The target is a sensor of blue light using FAD from Sphingomonas gellani, possibly a single domain of the protein.

Target sequence: MLTQIVYQSRAAQPLTRRGYDELLRECRRRNAGDGITGLLVSDGLTFLQAFEGPTDAATACLARIASDRRHHSIVMIRKVDVPAREFGTFAMLGLLPGLAEASSFVDRTKEAVEDVYSPSLQALFIGYATLGRSKMPQLRSL

Starting minibinder sequence: DDDDEGLVVITITPDEDTGKLKVKAFVLFPSGDNINKPPQTVTVDSLDDIKVTLKYYDKDDNEKTIVVTADDFDGAKIVEDPDGTITIFIKVTL

Backbone model:
Amino acid sequence: MLTQIVYQSRAAQPLTRRGYDELLRECRRRNAGDGITGLLVSDGLTFLQAFEGPTDAATACLARIASDRRHHSIVMIRKVDVPAREFGTFAMLGLLPGLAEASSFVDRTKEAVEDVYSPSLQALFIGYATLGRSKMPQLRSL
Amino acid sequence: DDDDEGLVVITITPDEDTGKLKVKAFVLFPSGDNINKPPQTVTVDSLDDIKVTLKYYDKDDNEKTIVVTADDFDGAKIVEDPDGTITIFIKVTL
């Protein structure tokens, strides 16, 4: 039995590349031990995350997310039981806009969800990346 | 201003036992700290009966309302999942 959770939230402070990379490393360490896979995308000011795993592990993960001081204003978008993983190749894939990237934030997000079974999850993340990009010009100009 | 854009997300799930439609809606990306209320859920007999009222608070703490009906689906992005769930994405100015 797998539970899939999707939420959005606001970062407590505008993210730097280094701060985001550190967050991802912490997420990956915890998730690997708990059988959690997922995708974390950020426009530098907000987060959109999908994660999935055994129900008890996913519930514990959500509790840790709810108490994490690096974000607030958490809105649950989706919590469903799924028959199979949709993010099974990523302990936690993380995406953030950056000036040194060869591909656009939107294109990288499309690639990250390319193999996700749920077209609605693909569209959600692509829609986020499209809107988020328009709100973060300072990250692009650096 | 164009900086206050959002995406209304409407999920429509058929109930095979009753023949009714369960409709869940929320706004993705309310600007700033004006994150809207949790998703709202309604049940209707057909797509033409859909009327969902979404409430959120803008950056000045003013309560705002978006009303979505089937008339708003024209030109929207519509996506169907393998389980028969239909999701509709409507771009709005907040």

All structures and effects on binding described here come from computation, not from experiment.

The first mutant changes V to I at position 27 of the binder and is predicted to be helpful, so it becomes the current lead. On strand 2, V27 makes a backbone hydrogen bond to target Q8, whereas I27 only grazes that residue. Both side chains are branched and suit a strand, and the contacts do not explain the gain.

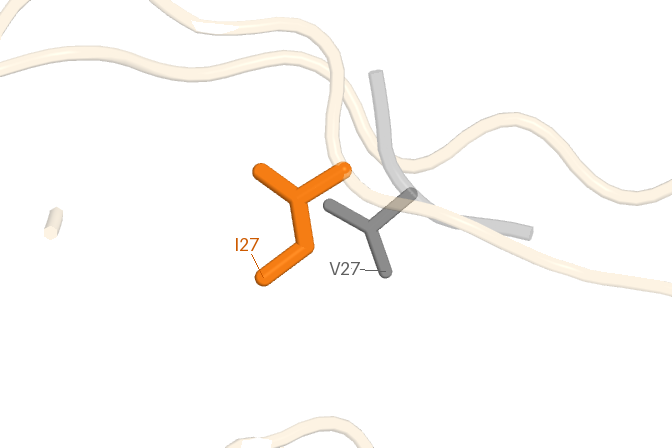
V to I at position 27, with the old side chain in gray and the new in orange; target residues, blue in close-ups, are too distant to be drawn here. In every panel, a dashed line is a polar contact in that particular model; the description keeps to bonds found in a majority of the models.

Replacing E with D at position 5 and K with Q at position 24 is predicted to be neutral, and the lead stays. The shorter acid on strand 1 trades a faint contact with target L131 for one with target K135. On strand 2, position 24 brushes target I77 with or without its charge, which suggests that the charge matters little.

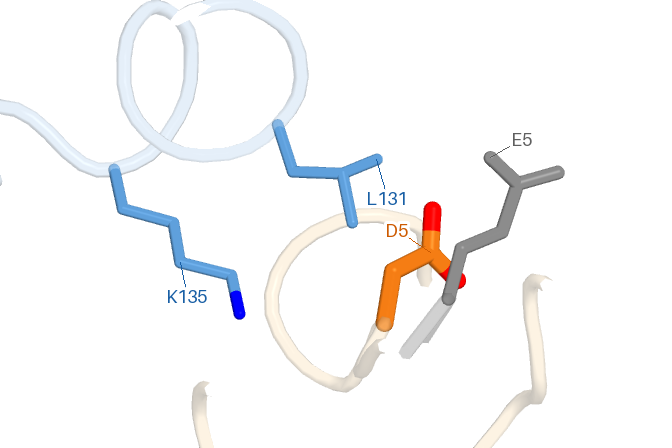
E to D at position 5, beside target L131 and K135.

A mutant with K to F at position 24 and P to R at position 30 is predicted to stabilize the complex and becomes the current lead. Where K24 skims only target I77, F24 lies lightly along V75, M76 and I77. In the loop after strand 2, P30 hardly reaches target D43, while R30 rests against target L131. Elsewhere, binder I35 settles on target R10, binder D81 forms a salt bridge with target R78, and binder T87 hydrogen bonds to target S120, although binder L7 leaves target L131. Either replacement, or both, could account for the gain.

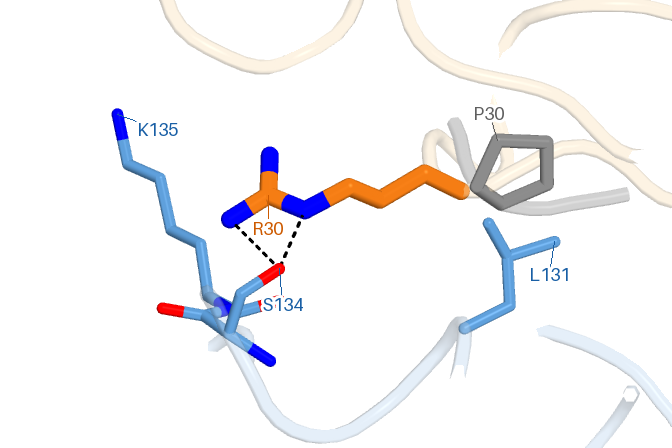
P to R at position 30, near target L131, S134 and K135.

Changing D to N at position 4 and S to G at position 31 is predicted to be harmless, and neither is kept. Position 4 has no lasting target contact in either form. S31 has none either, but G31 makes backbone hydrogen bonds to target R10 and D43. Binder I27 and F29 gain backbone bonds to target Q8, and binder R30 meets target D43. In exchange, target R10 loses its salt bridge with binder D33 and its packing with binder I35, and binder D81 loses its bridge to target R78. The gains and losses may cancel.

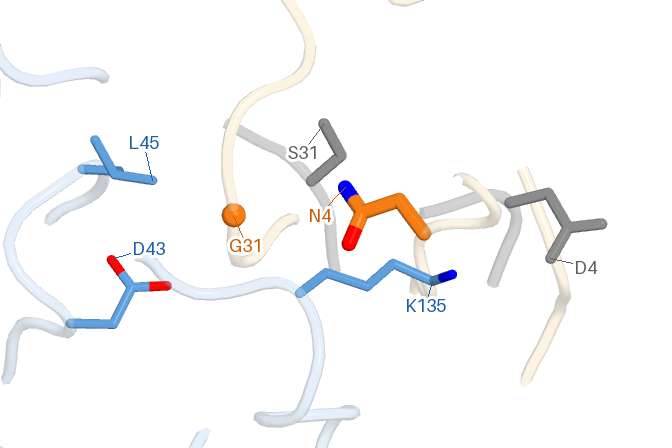
S to G at position 31 and D to N at position 4, with target D43, L45 and K135.

The single replacement D to Q at position 81 is predicted to be strongly deleterious and is discarded. On strand 6, D81 pairs with target R78, hydrogen bonds to target S118 and S120, including the backbone of S120, and sits snugly against the latter. The mutant cannot be placed reliably on the target. A short carboxylate probably suits this cluster of hydrogen bond donors far better than a longer, uncharged amide.

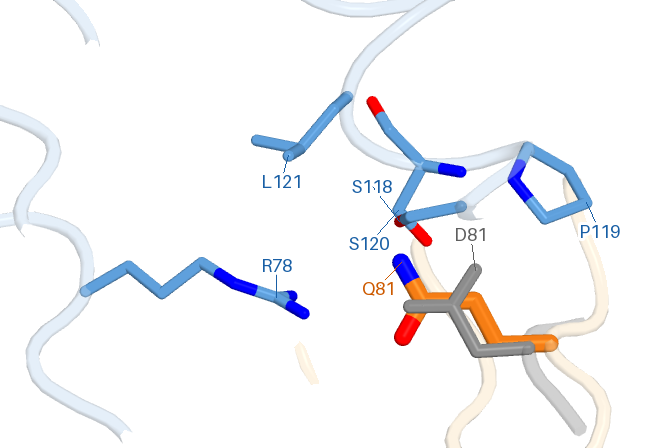
D to Q at position 81, laid onto the lead's pose, with target R78, S118, P119, S120 and L121.

Together, E to I at position 80 and F to L at position 89 are predicted to be harmful, so the lead stands. Position 80 only skims target P119 either way. On strand 7, F89 covers A123 and L124 of a target helix, while L89 keeps only A123. Binder V79 and T87 gain packing on target A123 and S120 respectively, but binder D33 and I35 lose their hold on target R10. Reduced coverage of the helix is a plausible cause, though the pair does not isolate it.

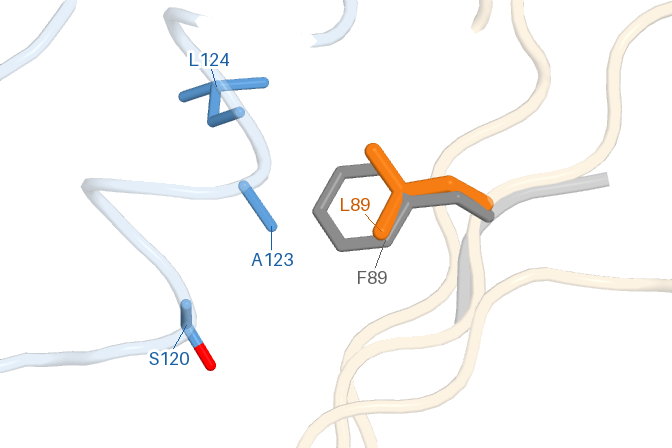
F to L at position 89, facing target S120, A123 and L124.

Reversing a charge, R to E at position 30, is predicted to be neutral, and R30 is retained. E30 still leans on target L131 and adds contact with target K135. Both side chains have a nonpolar stem that can lie against leucine, which may matter more than charge in this version of the loop.

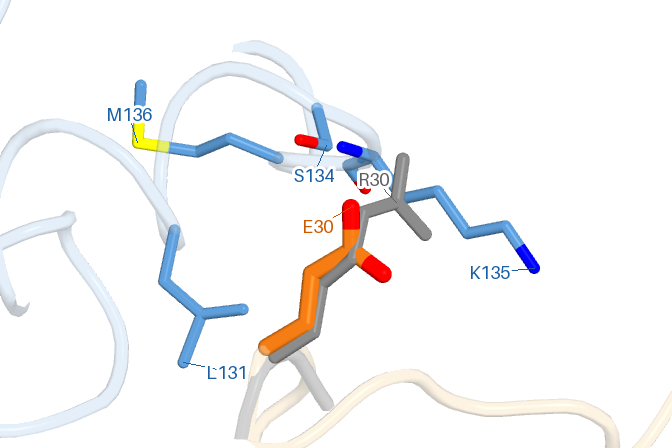
R to E at position 30, with target L131, S134, K135 and M136.

The mutant combining L to V at position 7 with F to Y at position 26 is predicted to destabilize the complex and is set aside. On strand 1, L7 lies over target G127, whereas V7 meets L131. On strand 2, F26 spans target V75 and I77, but Y26 keeps only I77. Binder L28 and T87 gain packing on target L124 and S120, while the salt bridge to target R78 disappears. A hydroxyl may fit poorly on this nonpolar patch, though the shorter residue 7 could also contribute.

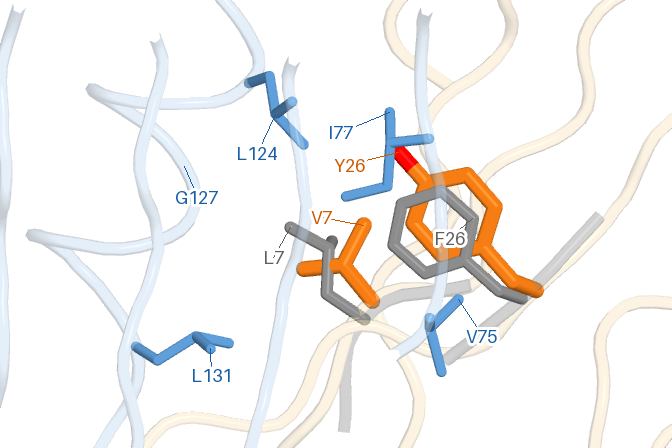
F to Y at position 26 and L to V at position 7, with target V75, I77, L124, G127 and L131.

Replacing P with G at position 82 is predicted to be deleterious and is not kept. The proline ring rests on target Y117, while glycine holds no lasting contact. The binder shifts, bringing its L7 onto target L131 and its F24 onto target I77, and breaking the bridge from its D33 to target R10. Glycine may both remove useful packing and loosen the loop beside binder D81.

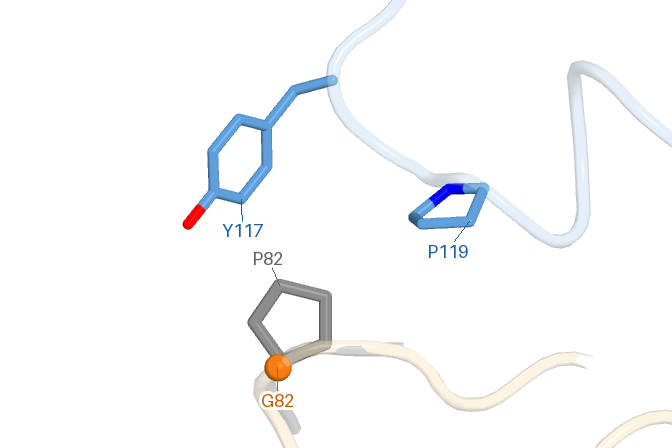
P to G at position 82, near target Y117 and P119.

F to M at position 89 is predicted to be harmful, leaving the lead unchanged. Methionine reaches target A123 and L124 just as phenylalanine does, and binder F24 gains packing on target I77, so the contacts alone do not explain the loss. A flat, rigid ring may fit this surface better than a flexible chain.

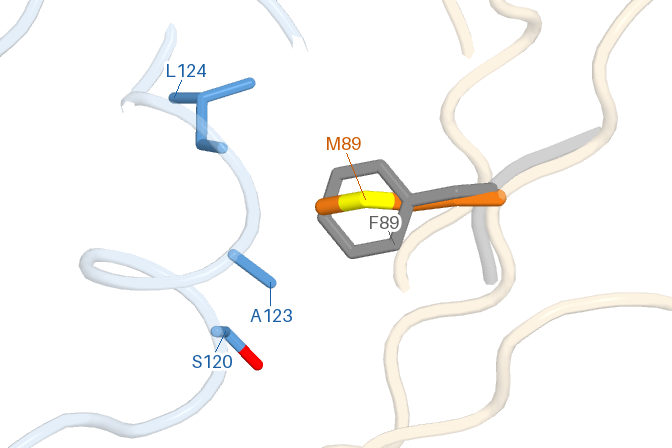
F to M at position 89, facing target S120, A123 and L124.

A mutant with F to Q at position 26 and L to K at position 28 is predicted to destabilize the complex severely and is dropped. In the lead, F26 covers target V75 and I77, and L28 nestles against target Q8 and Y128. With both made polar, no dependable binding arrangement emerges. This face of strand 2 probably needs to be hydrophobic, though the two effects cannot be separated.

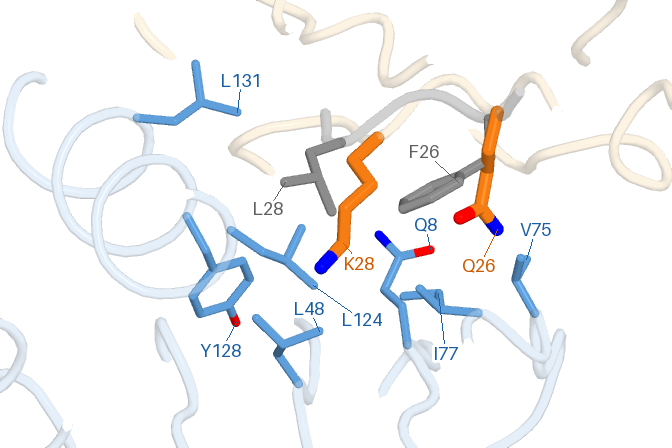
L to K at position 28 and F to Q at position 26, laid onto the lead's pose, with target Q8, L48, V75, I77, L124, Y128 and L131.

D to S at position 2 is predicted to be harmless and is not carried forward. Neither residue engages the target consistently, so this part of the binder's tail seems to contribute little.

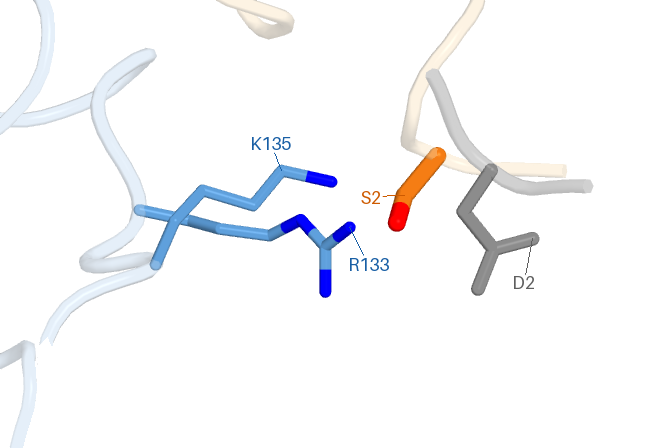
D to S at position 2, with target R133 and K135.

Changing V to F at position 9 along with F to I at position 26 is predicted to be very harmful, and the lead stays. On strand 1, V9 contacts target L124, and F9 extends to target I77 as well. I26 retains target V75 and I77. Binder F24 and T87 gain packing, but the loop after strand 2 suffers: its R30 leaves target L131, its G32 loses a backbone bond to target R10, and its N36 leaves target V75. Moving bulk between the strands may unseat that loop even as the local contacts survive.

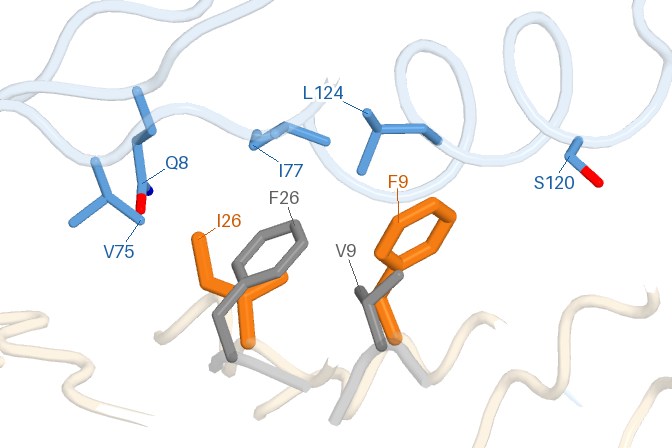
F to I at position 26 and V to F at position 9, with target Q8, V75, I77, S120 and L124.

The replacement P to A at position 82 is predicted to be neutral, so proline remains. Alanine preserves the contact with target Y117, and binder R30 gains a hydrogen bond to the backbone of target L131. Set beside the glycine mutant, this suggests that a small side chain suffices and the ring is dispensable.

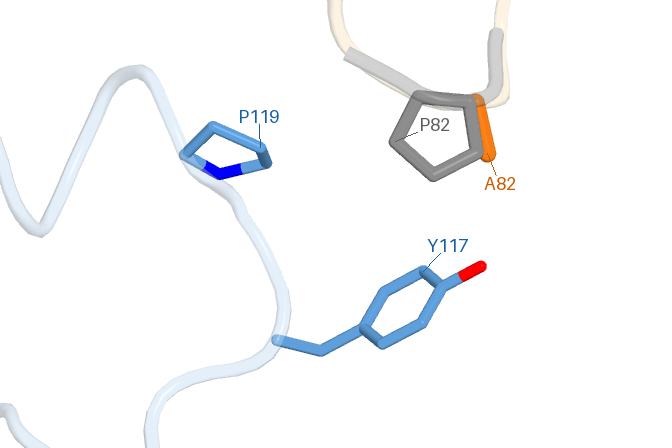
P to A at position 82, near target Y117 and P119.

F to L at position 29 with D to Y at position 33 is predicted to be harmless, and neither is adopted. F29 only brushes target L131, while L29 makes a backbone bond to target Q8. Y33 reduces the salt bridge with target R10 to a glancing touch. The binder shifts, its E5 and L7 engaging target G132 and L131, while packing on target V75 and R10 is lost. One set of contacts appears to substitute for another.

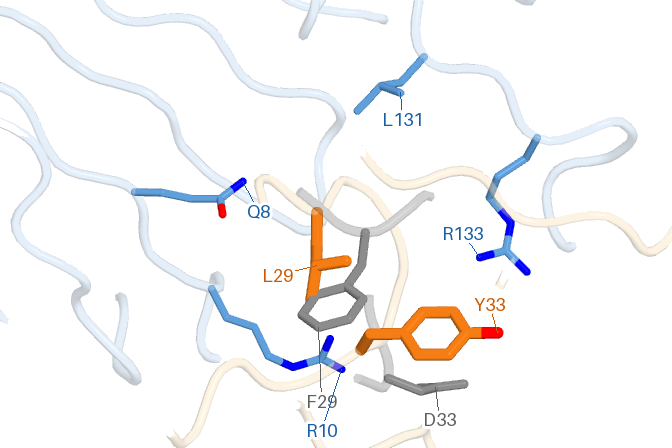
F to L at position 29 and D to Y at position 33, with target Q8, R10, L131 and R133.

F to W at position 89 is predicted to be highly deleterious and is discarded. Phenylalanine sits on target A123 and L124, but the tryptophan mutant has no trustworthy bound model. The larger ring probably lacks room. With leucine and methionine also faring worse, the site appears selective for both size and shape.

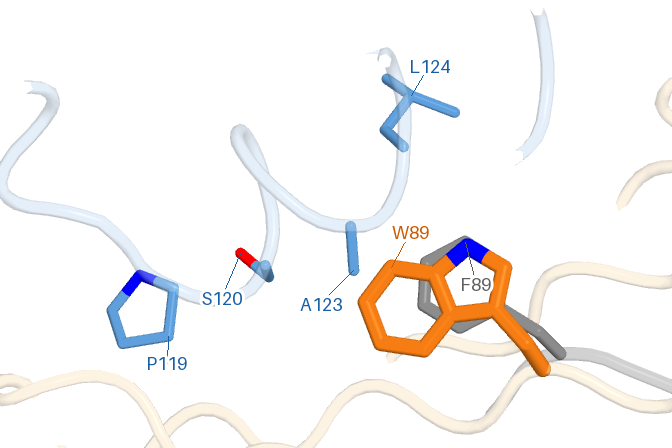
F to W at position 89, with target P119, S120, A123 and L124.

The mutant carrying L to E at position 7 and D to R at position 81 is predicted to destabilize the complex greatly and is rejected. It finds no convincing place on the target. A charge replaces the leucine over target G127, and a long cation replaces the acid that bonds to target R78, S118 and S120. Given the glutamine mutant, losing D81 may be explanation enough.

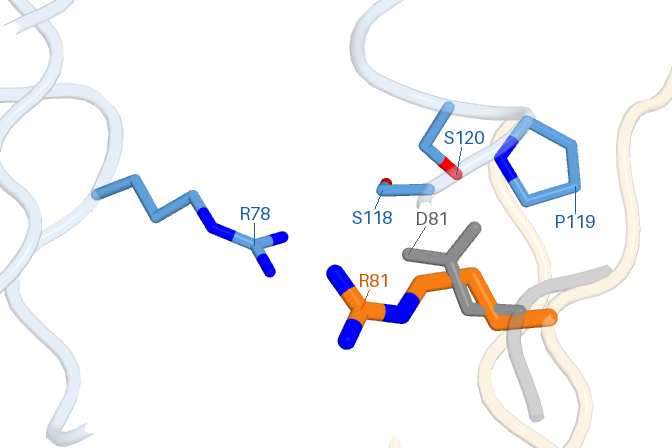
D to R at position 81, laid onto the lead's pose, with target R78, S118, P119 and S120.

Combining F to S at position 29 with S to G at position 31 is predicted to be beneficial, and this mutant becomes the current lead. F29 grazes only target L131, whereas S29 also lightly touches Q8, T46 and Y128. Unlike S31, G31 makes backbone bonds to target R10 and D43. Binder F26 gains target L124, binder I27 bonds to target Q8, and binder R30 meets target D43, while binder D33, N36 and T87 each give up an interaction. G31 brought no gain when paired with N4, so the benefit may come from S29 or from the combination. This time the salt bridge to target R78 also survives.

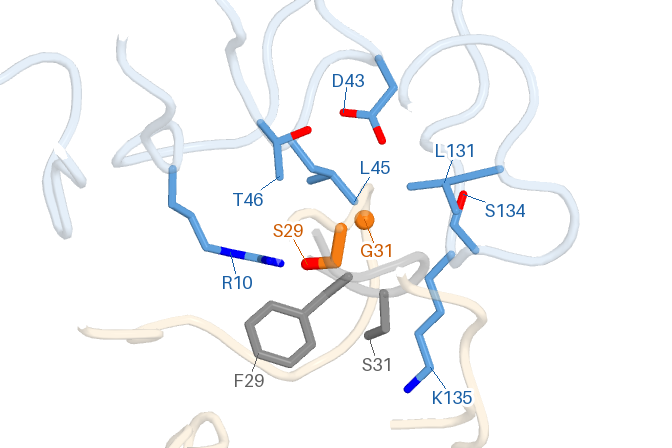
S to G at position 31 and F to S at position 29, with target R10, D43, L45, T46, L131, S134 and K135.

V to A at position 9 is predicted to be harmful, and valine stays. Its light touch on target L124 vanishes, and binder R30 loses its packing on target F105. So small a direct contact suggests that valine also helps by supporting neighboring binder side chains.

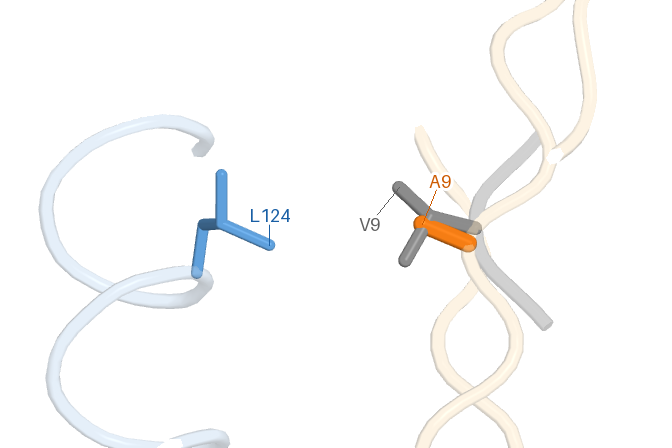
V to A at position 9, near target L124.

The best design carries K to F at position 24, V to I at position 27, F to S at position 29, P to R at position 30 and S to G at position 31. Together they are predicted to be strongly beneficial relative to the start.

Final sequence: DDDDEGLVVITITPDEDTGKLKVFAFILSRGGDNINKPPQTVTVDSLDDIKVTLKYYDKDDNEKTIVVTADDFDGAKIVEDPDGTITIFIKVTL

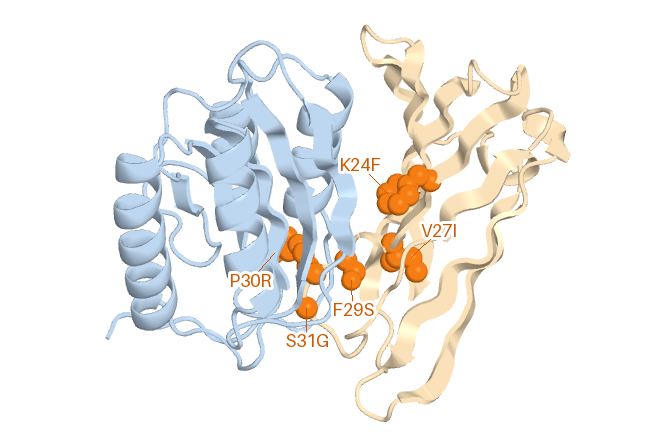
The whole final complex, with the target in pale blue, the binder in pale orange and the replaced side chains as orange spheres.

The predictions favor a binder with a closely fitted hydrophobic face: F26 on target V75, I77 and L124, F24 on target I77, L28 against target Q8 and Y128, L7 over target G127, and F89 on target A123 and L124, with valine in support at position 9. At one edge they favor aspartate at position 81 for target R78, S118 and S120, followed by proline or alanine against target Y117. At the other they favor a loop with small residues at positions 29 and 31, whose backbone bonds to target R10 and D43. There, binder R30 ends up pairing with target D43 and bonding to the backbone of target Y128, A129 and L131, although glutamate was tolerated in the earlier loop. They disfavor losing the acid at position 81, glycine at 82, alanine at 9, and leucine, methionine or tryptophan at 89. Every mutant that replaces F26 also fares worse, though each, like the leucine mutant at 89, carries a second replacement.